Biochemist: How does a small binder grip helices where oily side chains lie among charged ones, covering the former without leaving the latter buried and unpaired?

Structural biologist: That is the problem posed by this HTH Crp-type domain-containing protein from Listeria booriae. The structures and binding effects here, however believable, are computed rather than measured.

Biochemist: The target sequence is MYAELEQLYNMSTIRNNFNQERLFDELLTVSKQEPISVTIKKDTLFSKKLDLNEQICFLVEGITCSYFCNIPTKITSHSQFLNLELVLGTESMDIEAFTDCKLLIFNRLDIMEYLFSTQEGILFLFQYEKEKKNFLFDRVNMLHQKGYPRLLKIMEELAEECGVPVGNESVLPKSFTIKRLASLSSLSTHTVSLFHEKMIQEKVIKKIGGQIILLH

The starting minibinder, our first template, is MLDLLLRPPEKEDYPMIFRILKAMFDIYGVYKARKMKGEDITEDQVVDIVRKKLKIDKSEEELREIARTVIRAFEKHGGDLTLPVLYEFVASL

Folding the sequences together gives this model.
Amino acid sequence: MYAELEQLYNMSTIRNNFNQERLFDELLTVSKQEPISVTIKKDTLFSKKLDLNEQICFLVEGITCSYFCNIPTKITSHSQFLNLELVLGTESMDIEAFTDCKLLIFNRLDIMEYLFSTQEGILFLFQYEKEKKNFLFDRVNMLHQKGYPRLLKIMEELAEECGVPVGNESVLPKSFTIKRLASLSSLSTHTVSLFHEKMIQEKVIKKIGGQIILLH
Amino acid sequence: MLDLLLRPPEKEDYPMIFRILKAMFDIYGVYKARKMKGEDITEDQVVDIVRKKLKIDKSEEELREIARTVIRAFEKHGGDLTLPVLYEFVASL
């Protein structure tokens, strides 16, 4: 019994049959209400404009930072659901707009009703929640790295997610201030500034007009 | 209880499904946190989570059997929360 179920419901099969893109498309098709389009101004916490206990956000455009217990966790700059785990219950979570953000807002109960109308929907939520928890565990492990390589790795990951390529270089958006980099790396702003000076001397980065450019 | 995962649920099943999933993720969270410190989750920790989250009518010995099943399932599957681990947990209830 379990071996047959394993083959039927492995992660690869689940992702092929049910994923965020399919969920988004189906919600647009089966929803009795059109999703609400909302713009959140930069530097605004989503909790100031939305009820994050009942509303699930799909990011259309912008850069966001997710917070778990007031600790910054994930930067997102591409289209996806931001707080889909809300279907399983309330977590202490907020989201900050690092740029102006365009969102589509879905009602939690509409998503829950659709997901639970299918067998794959429950298994999809299980995998989504597992991936979220594993991301947090990976972030905790990252905090054991030394400060300089930790900051560099975070900046490289930000460049990959949000960077603007110019030749072999990558320009970090202005949104990533010293304060935000310090928060994301669990370093003081003073330490981030010192490491940036060292990175400039070593030609790892340069700064033009206050924007950080990763050199490679 | 496993049949709750093998068919689309009815609305009266939702509270139990939520409790099962939340309990499983709480157990996984404690399991991983302990493993990161080089320690193992204990039967007492699993029993406490199951008792508080599922509110099921089981004896202490039945709860300990559930705990041993879950711990063994994690060990069998590399310490990862896979679907087989979830199925073994639900089947033990």
């Amino acid at each position: 019994m379990y071996a047959e179920l394993e083959q039927l419901y492995n992660m690869s099969t689940i992702r092929n049959n049910f994923n965020q893109e399919r969920l988004f498309d189906e919600l647009l098709t089966v929803s009795k209400q059109e999703p609400i389009s909302v713009t959140i101004k930069k530097d605004t916490l989503f909790s100031k404009k939305l009820d994050l206990n009942e509303q699930i956000c799909f990011l259309v455009e912008g850069i966001t930072c997710s917070y778990f217990c007031n600790i910054p966790t994930k930067i997102t700059s591409h289209s996806q659901f931001l707080n889909l785990e809300l279907v399983l219950g309330t977590e202490s979570m907020d989201i900050e707009a690092f740029t102006d953000c365009k969102l589509l807002i879905f009602n939690r109960l509409d998503i829950m009703e659709y997901l639970f109308s299918t067998q794959e929907g429950i298994l999809f939520l299980f995998q989504y929640e597992k991936e979220k928890k594993n991301f947090l565990f990976d972030r905790v492990n990252m905090l054991h790295q030394k400060g300089y390589p930790r900051l560099l790795k975070i900046m490289e990951e930000l460049a990959e997610e949000c960077g603007v390529p110019v030749g072999n270089e990558s320009v970090l958006p202005k949104s990533f201030t010293i304060k935000r980099l310090a928060s994301l790396s669990s370093l003081s702003t003073h330490t981030v500034s010192l490491f940036h000076e060292k990175m400039i001397q070593e030609k790892v980065i340069k700064k033009i007009g206050g924007q950080i450019i990763l050199l490679h | 209880m496993l049949d709750l995962l093998l068919r689309p649920p009815e609305k009266e099943d939702y509270p139990m499904i939520f409790r099962i999933l939340k309990a499983m993720f709480d157990i996984y969270g404690v399991y991983k946190a302990r493993k990161m410190k080089g320690e193992d989750i204990t039967e007492d920790q699993v029993v406490d989570i199951v008792r508080k989250k599922l509110k099921i009518d089981k004896s202490e010995e039945e709860l300990r059997e559930i705990a041993r099943t879950v711990i063994r399932a994690f060990e069998k599957h590399g310490g990862d929360l896979t679907l087989p681990v979830l199925y073994e947990f639900v089947a033990s209830l």

What does Phe25→Val do to the binder?

Structural biologist: Phe25, in the binder's second helix, lies against the target's Phe126, Glu129, Lys130 and Lys133. The mutant ranks worse and has no reliable binding pose. Valine is probably too short to cover that patch.

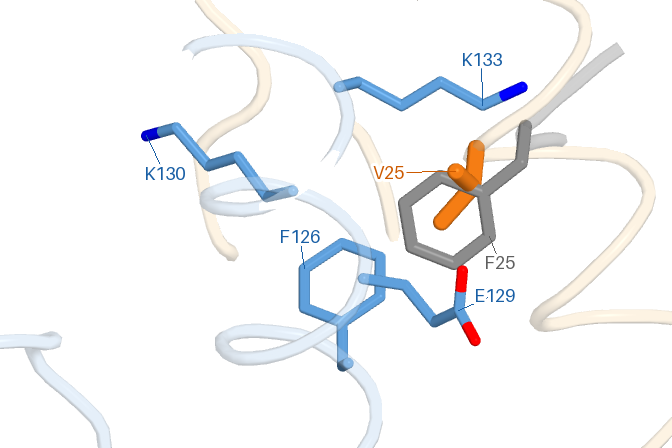
Phe25→Val by target Phe126, Glu129, Lys130 and Lys133, with the old side chain gray, the new orange and target residues blue. Here and below, any dashes link polar atoms that lie close in one sampled model; the discussion ignores those that don't recur across predictions.

Biochemist: And Tyr14→Arg + Asp80→Asn?

Structural biologist: Tyr14, in the same helix, touches target Phe116, while the loop residue Asp80 forms a salt bridge with target Lys130. Predicted affinity falls steeply, and placement becomes uncertain. A ring and a negative charge disappear together, so either could matter.

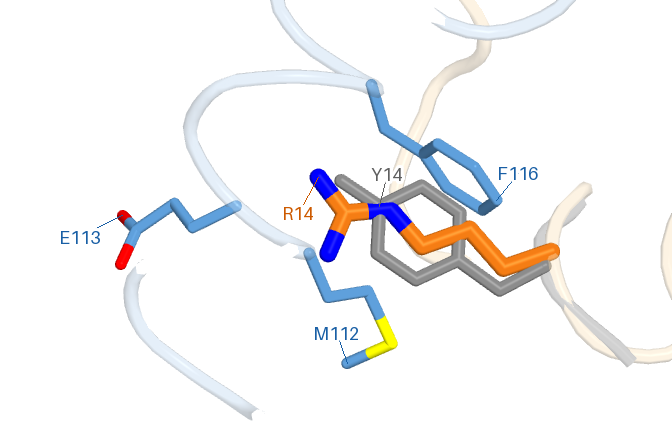
Tyr14→Arg, overlaid on the template's pose, near target Met112, Glu113 and Phe116.

Biochemist: What about Leu86→Ile?

Structural biologist: Leu86, in the binder's fifth helix, rests on target Phe126. The modelled interface deteriorates badly, leaving no dependable pose. Isoleucine is equally oily, but branching nearer the backbone may spoil the fit.

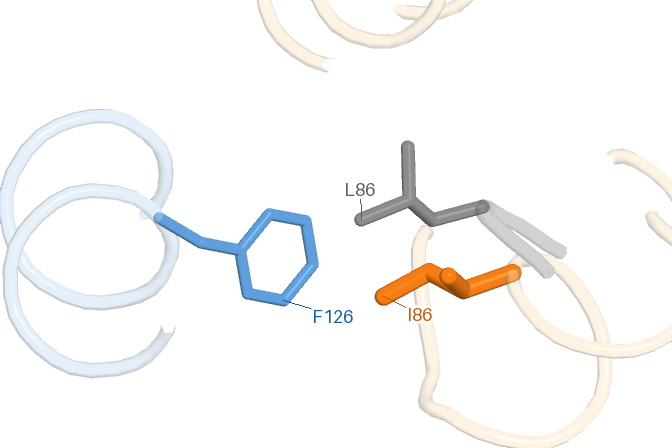
Leu86→Ile beside target Phe126.

Biochemist: Leu83→Phe, in that same helix?

Structural biologist: Leu83 contacts the target's Tyr9 and Phe126. The predicted effect is strongly negative, with no convincing arrangement of the complex. A rigid ring may be too bulky between those aromatics.

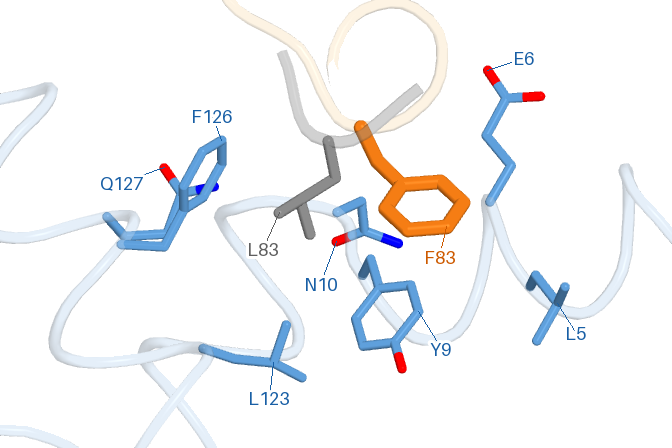
Leu83→Phe among target residues including Tyr9, Leu123 and Phe126.

Biochemist: How does Leu6→Arg + Leu81→Ile fare?

Structural biologist: Leu6, in the binder's first helix, touches target Leu5; the loop residue Leu81 touches target Phe126. Their backbones hydrogen-bond to target Gln119 and Lys130, respectively. Predicted affinity increases, making this the template. Those contacts persist, and Ile81 also leans on Lys130. Binder Pro9, Tyr14 and Ile17 gain contacts with target Thr118, Glu113 and Phe116, respectively. The fit may be snugger, but neither mutation can be credited alone.

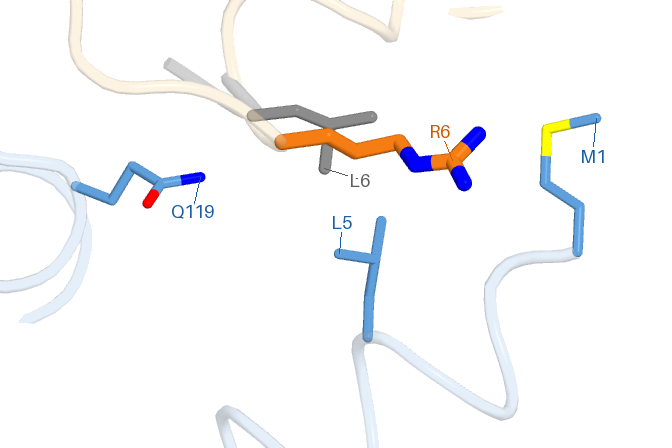
Leu6→Arg near target Met1, Leu5 and Gln119.

Biochemist: What happens with Phe25→Leu?

Structural biologist: Phe25 still covers the target's Phe126, Glu129, Lys130 and Lys133. This mutant ranks far worse. Leucine reaches the same residues, and binder Arg7 and Leu21 gain contacts, but binder Tyr14, Ile17 and Phe18 lose target Glu113, Phe116 and Met112, respectively. Perhaps the helix settles differently without the flat ring; the local contacts alone don't explain it.

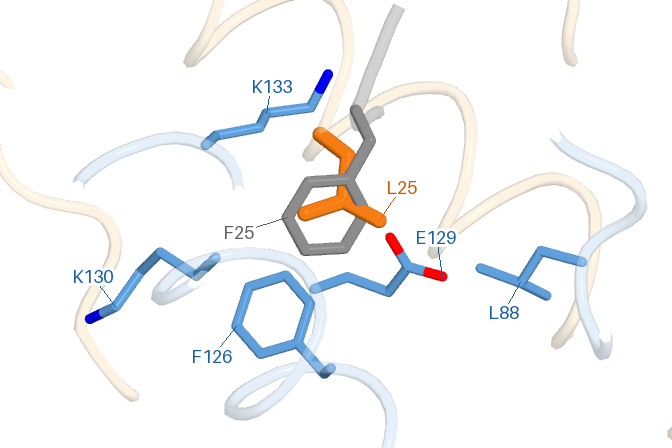
Phe25→Leu amid target Leu88, Phe126, Glu129, Lys130 and Lys133.

Biochemist: And Tyr14→Trp?

Structural biologist: In this template, Tyr14 meets target Glu113, Phe116 and Ser117. Predicted affinity drops sharply, and no trustworthy pose emerges. The fused rings may need more room than this spot offers.

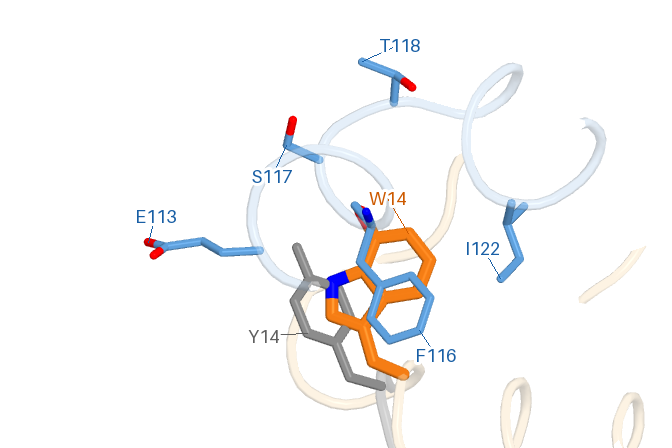
Tyr14→Trp near target Glu113, Phe116 and Ser117.

Biochemist: What does Asp80→Ser do?

Structural biologist: Asp80 pairs with the charge of target Lys130. The modelled interface deteriorates severely, and the binder's position is unresolved. Serine can hydrogen-bond, but being short and neutral, it presumably cannot replace a salt bridge.

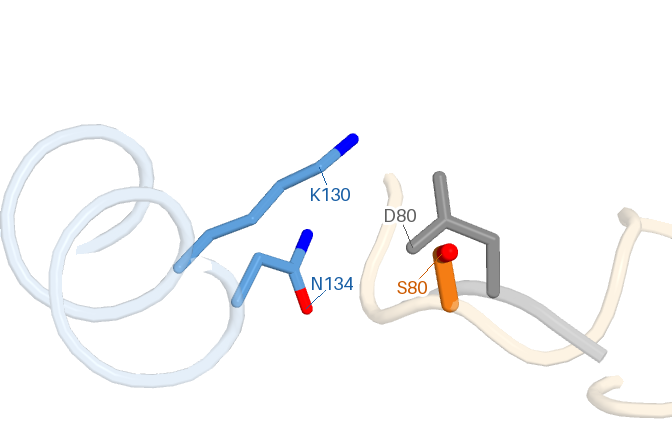
Asp80→Ser, overlaid on the template's pose, near target Lys130 and Asn134.

Biochemist: Lys11→Asn + Tyr87→Met?

Structural biologist: Lys11, in the second helix, only grazes target Glu113; Tyr87, in the fifth, sits against target Leu5. Predicted affinity decreases greatly, without a credible pose. Losing the ring's broad surface could be responsible, as could losing a positive charge near the glutamate.

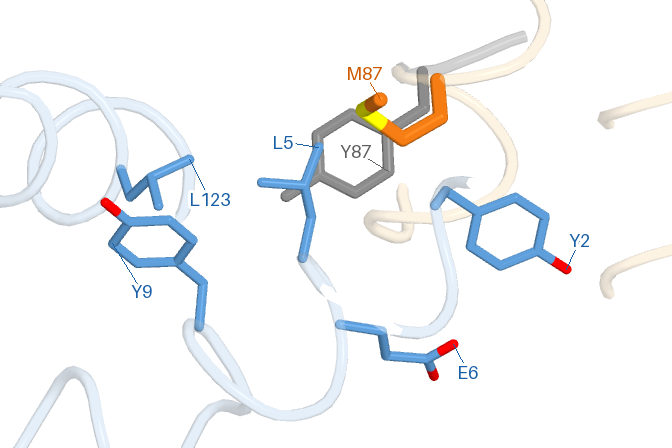
Tyr87→Met, overlaid on the template's pose, near target Tyr2, Leu5 and Tyr9.

Biochemist: How about Phe25→Pro?

Structural biologist: That replaces the ring spanning target Phe126, Glu129, Lys130 and Lys133. The predicted effect is heavily negative, and the docking is uncertain. Proline covers little surface and lacks the backbone NH a helix uses, so both packing and helix probably suffer.

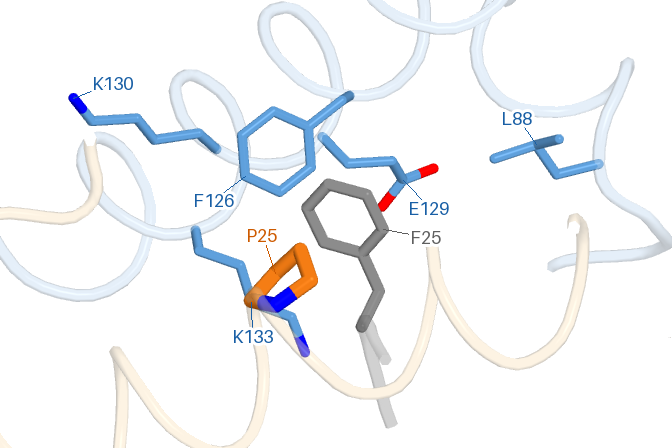
Phe25→Pro facing target Phe126, Glu129, Lys130 and Lys133.

Biochemist: And Leu5→Ala + Phe25→Tyr?

Structural biologist: The binder's Leu5, in its first helix, hydrogen-bonds through its backbone to target Gln119; Phe25 occupies the patch around target Phe126. The mutant ranks much worse and finds no reliable placement. Tyrosine's hydroxyl may be costly to bury, or alanine may loosen the first helix; the two cannot be separated.

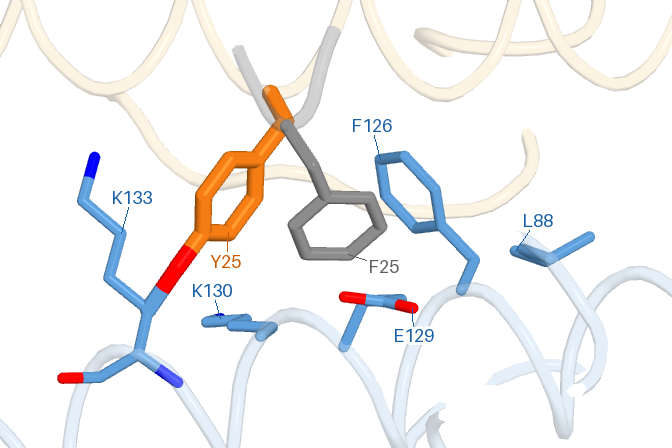
Phe25→Tyr near target Leu88, Phe126, Glu129, Lys130 and Lys133.

Biochemist: What about Asp80→Asn by itself?

Structural biologist: Again Asp80 starts out salt-bridged to target Lys130. Predicted affinity falls a long way, with no dependable pose. Asparagine nearly matches aspartate's shape, so charge is probably what counts, as serine suggested. This mutation could alone account for the earlier result with Tyr14→Arg, leaving arginine's own effect unknown.

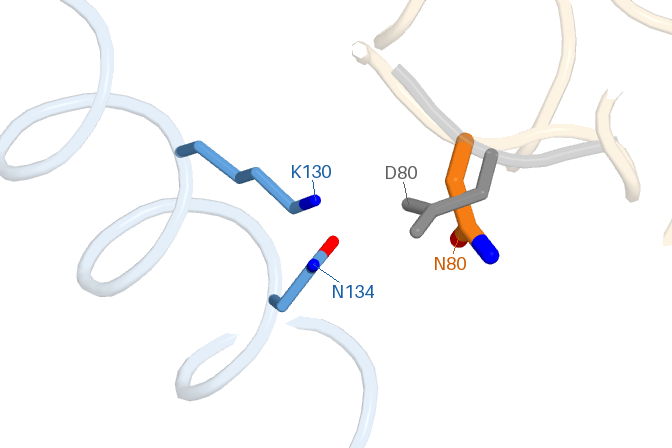
Asp80→Asn, overlaid on the template's pose, beside target Lys130 and Asn134.

Biochemist: And Tyr14→His?

Structural biologist: Tyr14 lies along target Glu113, Phe116 and Ser117. The modelled interface improves, and this mutant becomes the template. His14 keeps the Phe116 contact and adds a hydrogen bond to that residue's backbone. A compact polar ring seems to suit a spot where tryptophan may be crowded.

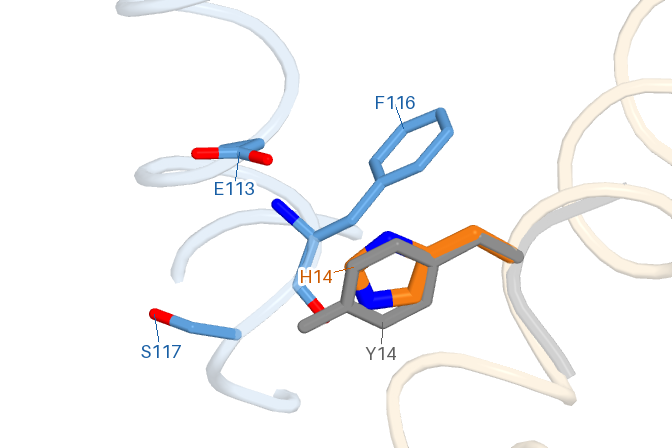
Tyr14→His beside target Glu113, Phe116 and Ser117.

Biochemist: What does Arg6→Ile do?

Structural biologist: Arg6 now contributes a backbone hydrogen bond to target Gln119. Predicted affinity rises, so Ile6 joins the template. It makes the same bond, and the contacts offer no explanation for the gain.

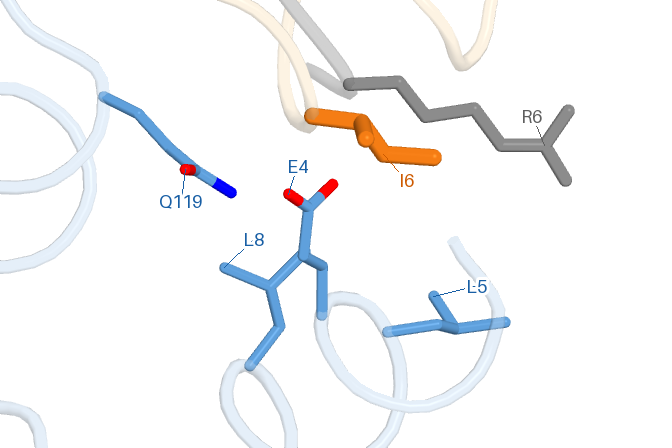
Arg6→Ile near target Glu4, Leu5, Leu8 and Gln119.

Biochemist: Tyr28→Phe + Asp80→Phe?

Structural biologist: Tyr28, in the second helix, contacts target Lys133, Asn134 and Phe137. Both it and Asp80 hydrogen-bond to Asn134, and Asp80 still pairs with Lys130. Predicted affinity decreases drastically, and the pose becomes unreliable. Phenylalanine offers neither polar group. Since losing Asp80's charge seems costly by itself, the value of Tyr28's hydroxyl remains open.

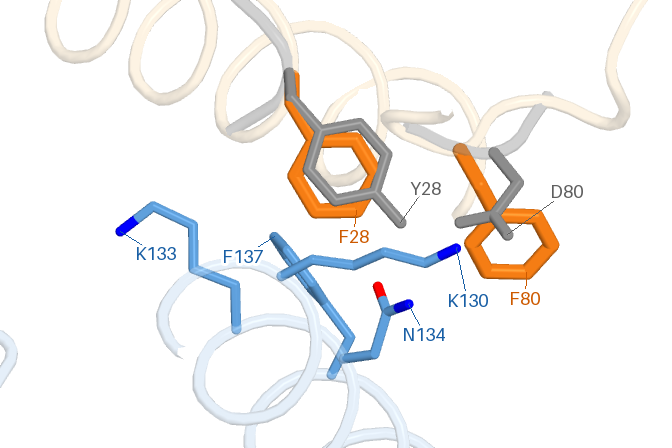
Tyr28→Phe + Asp80→Phe, overlaid on the template's pose, near target Lys130, Lys133, Asn134 and Phe137.

Biochemist: How does Leu21→Ile + Ile81→His fare?

Structural biologist: Leu21, in the second helix, touches target Leu88 and Phe126. Ile81 lies against target Phe126 and Lys130, its backbone bonded to the latter. The mutant ranks far worse, with no convincing pose. Altered branching or a polar ring could each disturb the oily cluster around Phe126.

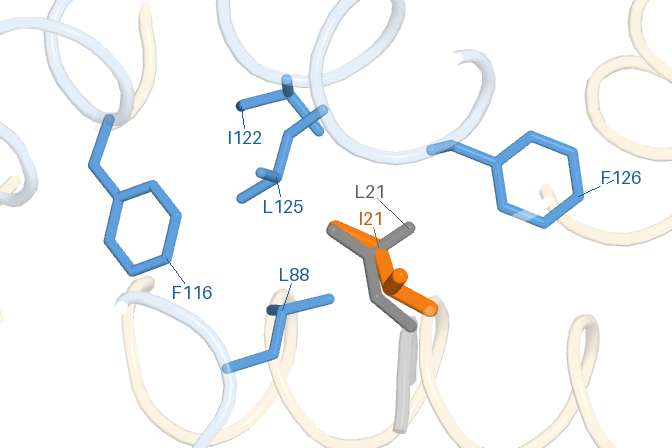
Leu21→Ile among target residues including Leu88, Ile122 and Phe126.

Biochemist: And Pro9→Leu?

Structural biologist: Pro9, in the loop after the first helix, meets target Ser117, Thr118 and Ile122. Predicted affinity is essentially unchanged, so the template stays. Leu9 touches Thr118 and Gln119 instead, and the backbone bond to Gln119 passes from binder Leu5 to Leu4. This stretch seems able to trade one contact for another.

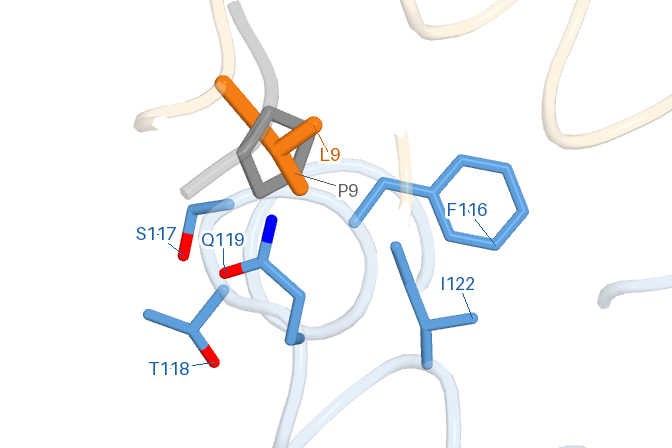
Pro9→Leu near target Ser117, Thr118, Gln119 and Ile122.

Biochemist: Which design comes out best overall?

Structural biologist: The one carrying Leu6→Ile + Tyr14→His + Leu81→Ile, which ranks far better than the start and has a confidently modelled interface. Its sequence is MLDLLIRPPEKEDHPMIFRILKAMFDIYGVYKARKMKGEDITEDQVVDIVRKKLKIDKSEEELREIARTVIRAFEKHGGDITLPVLYEFVASL

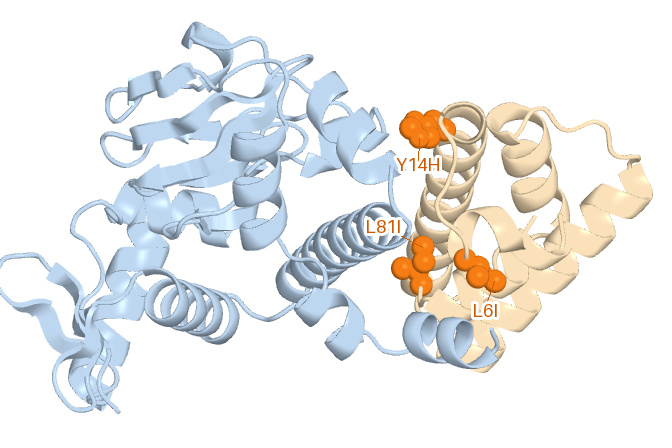
The final complex, with the target pale blue, the binder pale orange and side chains differing from the start as orange spheres.

Biochemist: So what does this target want from a binder?

Structural biologist: The predictions favor closely fitted hydrophobic side chains around the target's Phe126: phenylalanine at binder position 25 and leucines at 83 and 86, accompanied by Leu21 and Ile81. They favor aspartate at 80, facing target Lys130, and histidine's small hydrogen-bonding ring at 14, against target Phe116. Isoleucine is preferred to arginine at 6, while 9 accepts proline or leucine.

The model also places binder Phe18 on target Leu88, Met112 and Phe116, Tyr28 by target Asn134 and Phe137, and Tyr87 on target Leu8 and Tyr9. Binder Lys11 pairs with target Glu113, and the first helix's backbone bonds to target Gln119. None of these interactions is tested in isolation.

The predictions argue against neutralizing position 80, shrinking 25, enlarging 14 or 83, and moving the branch point at 86. Here, even a chemically similar replacement can be a poor fit.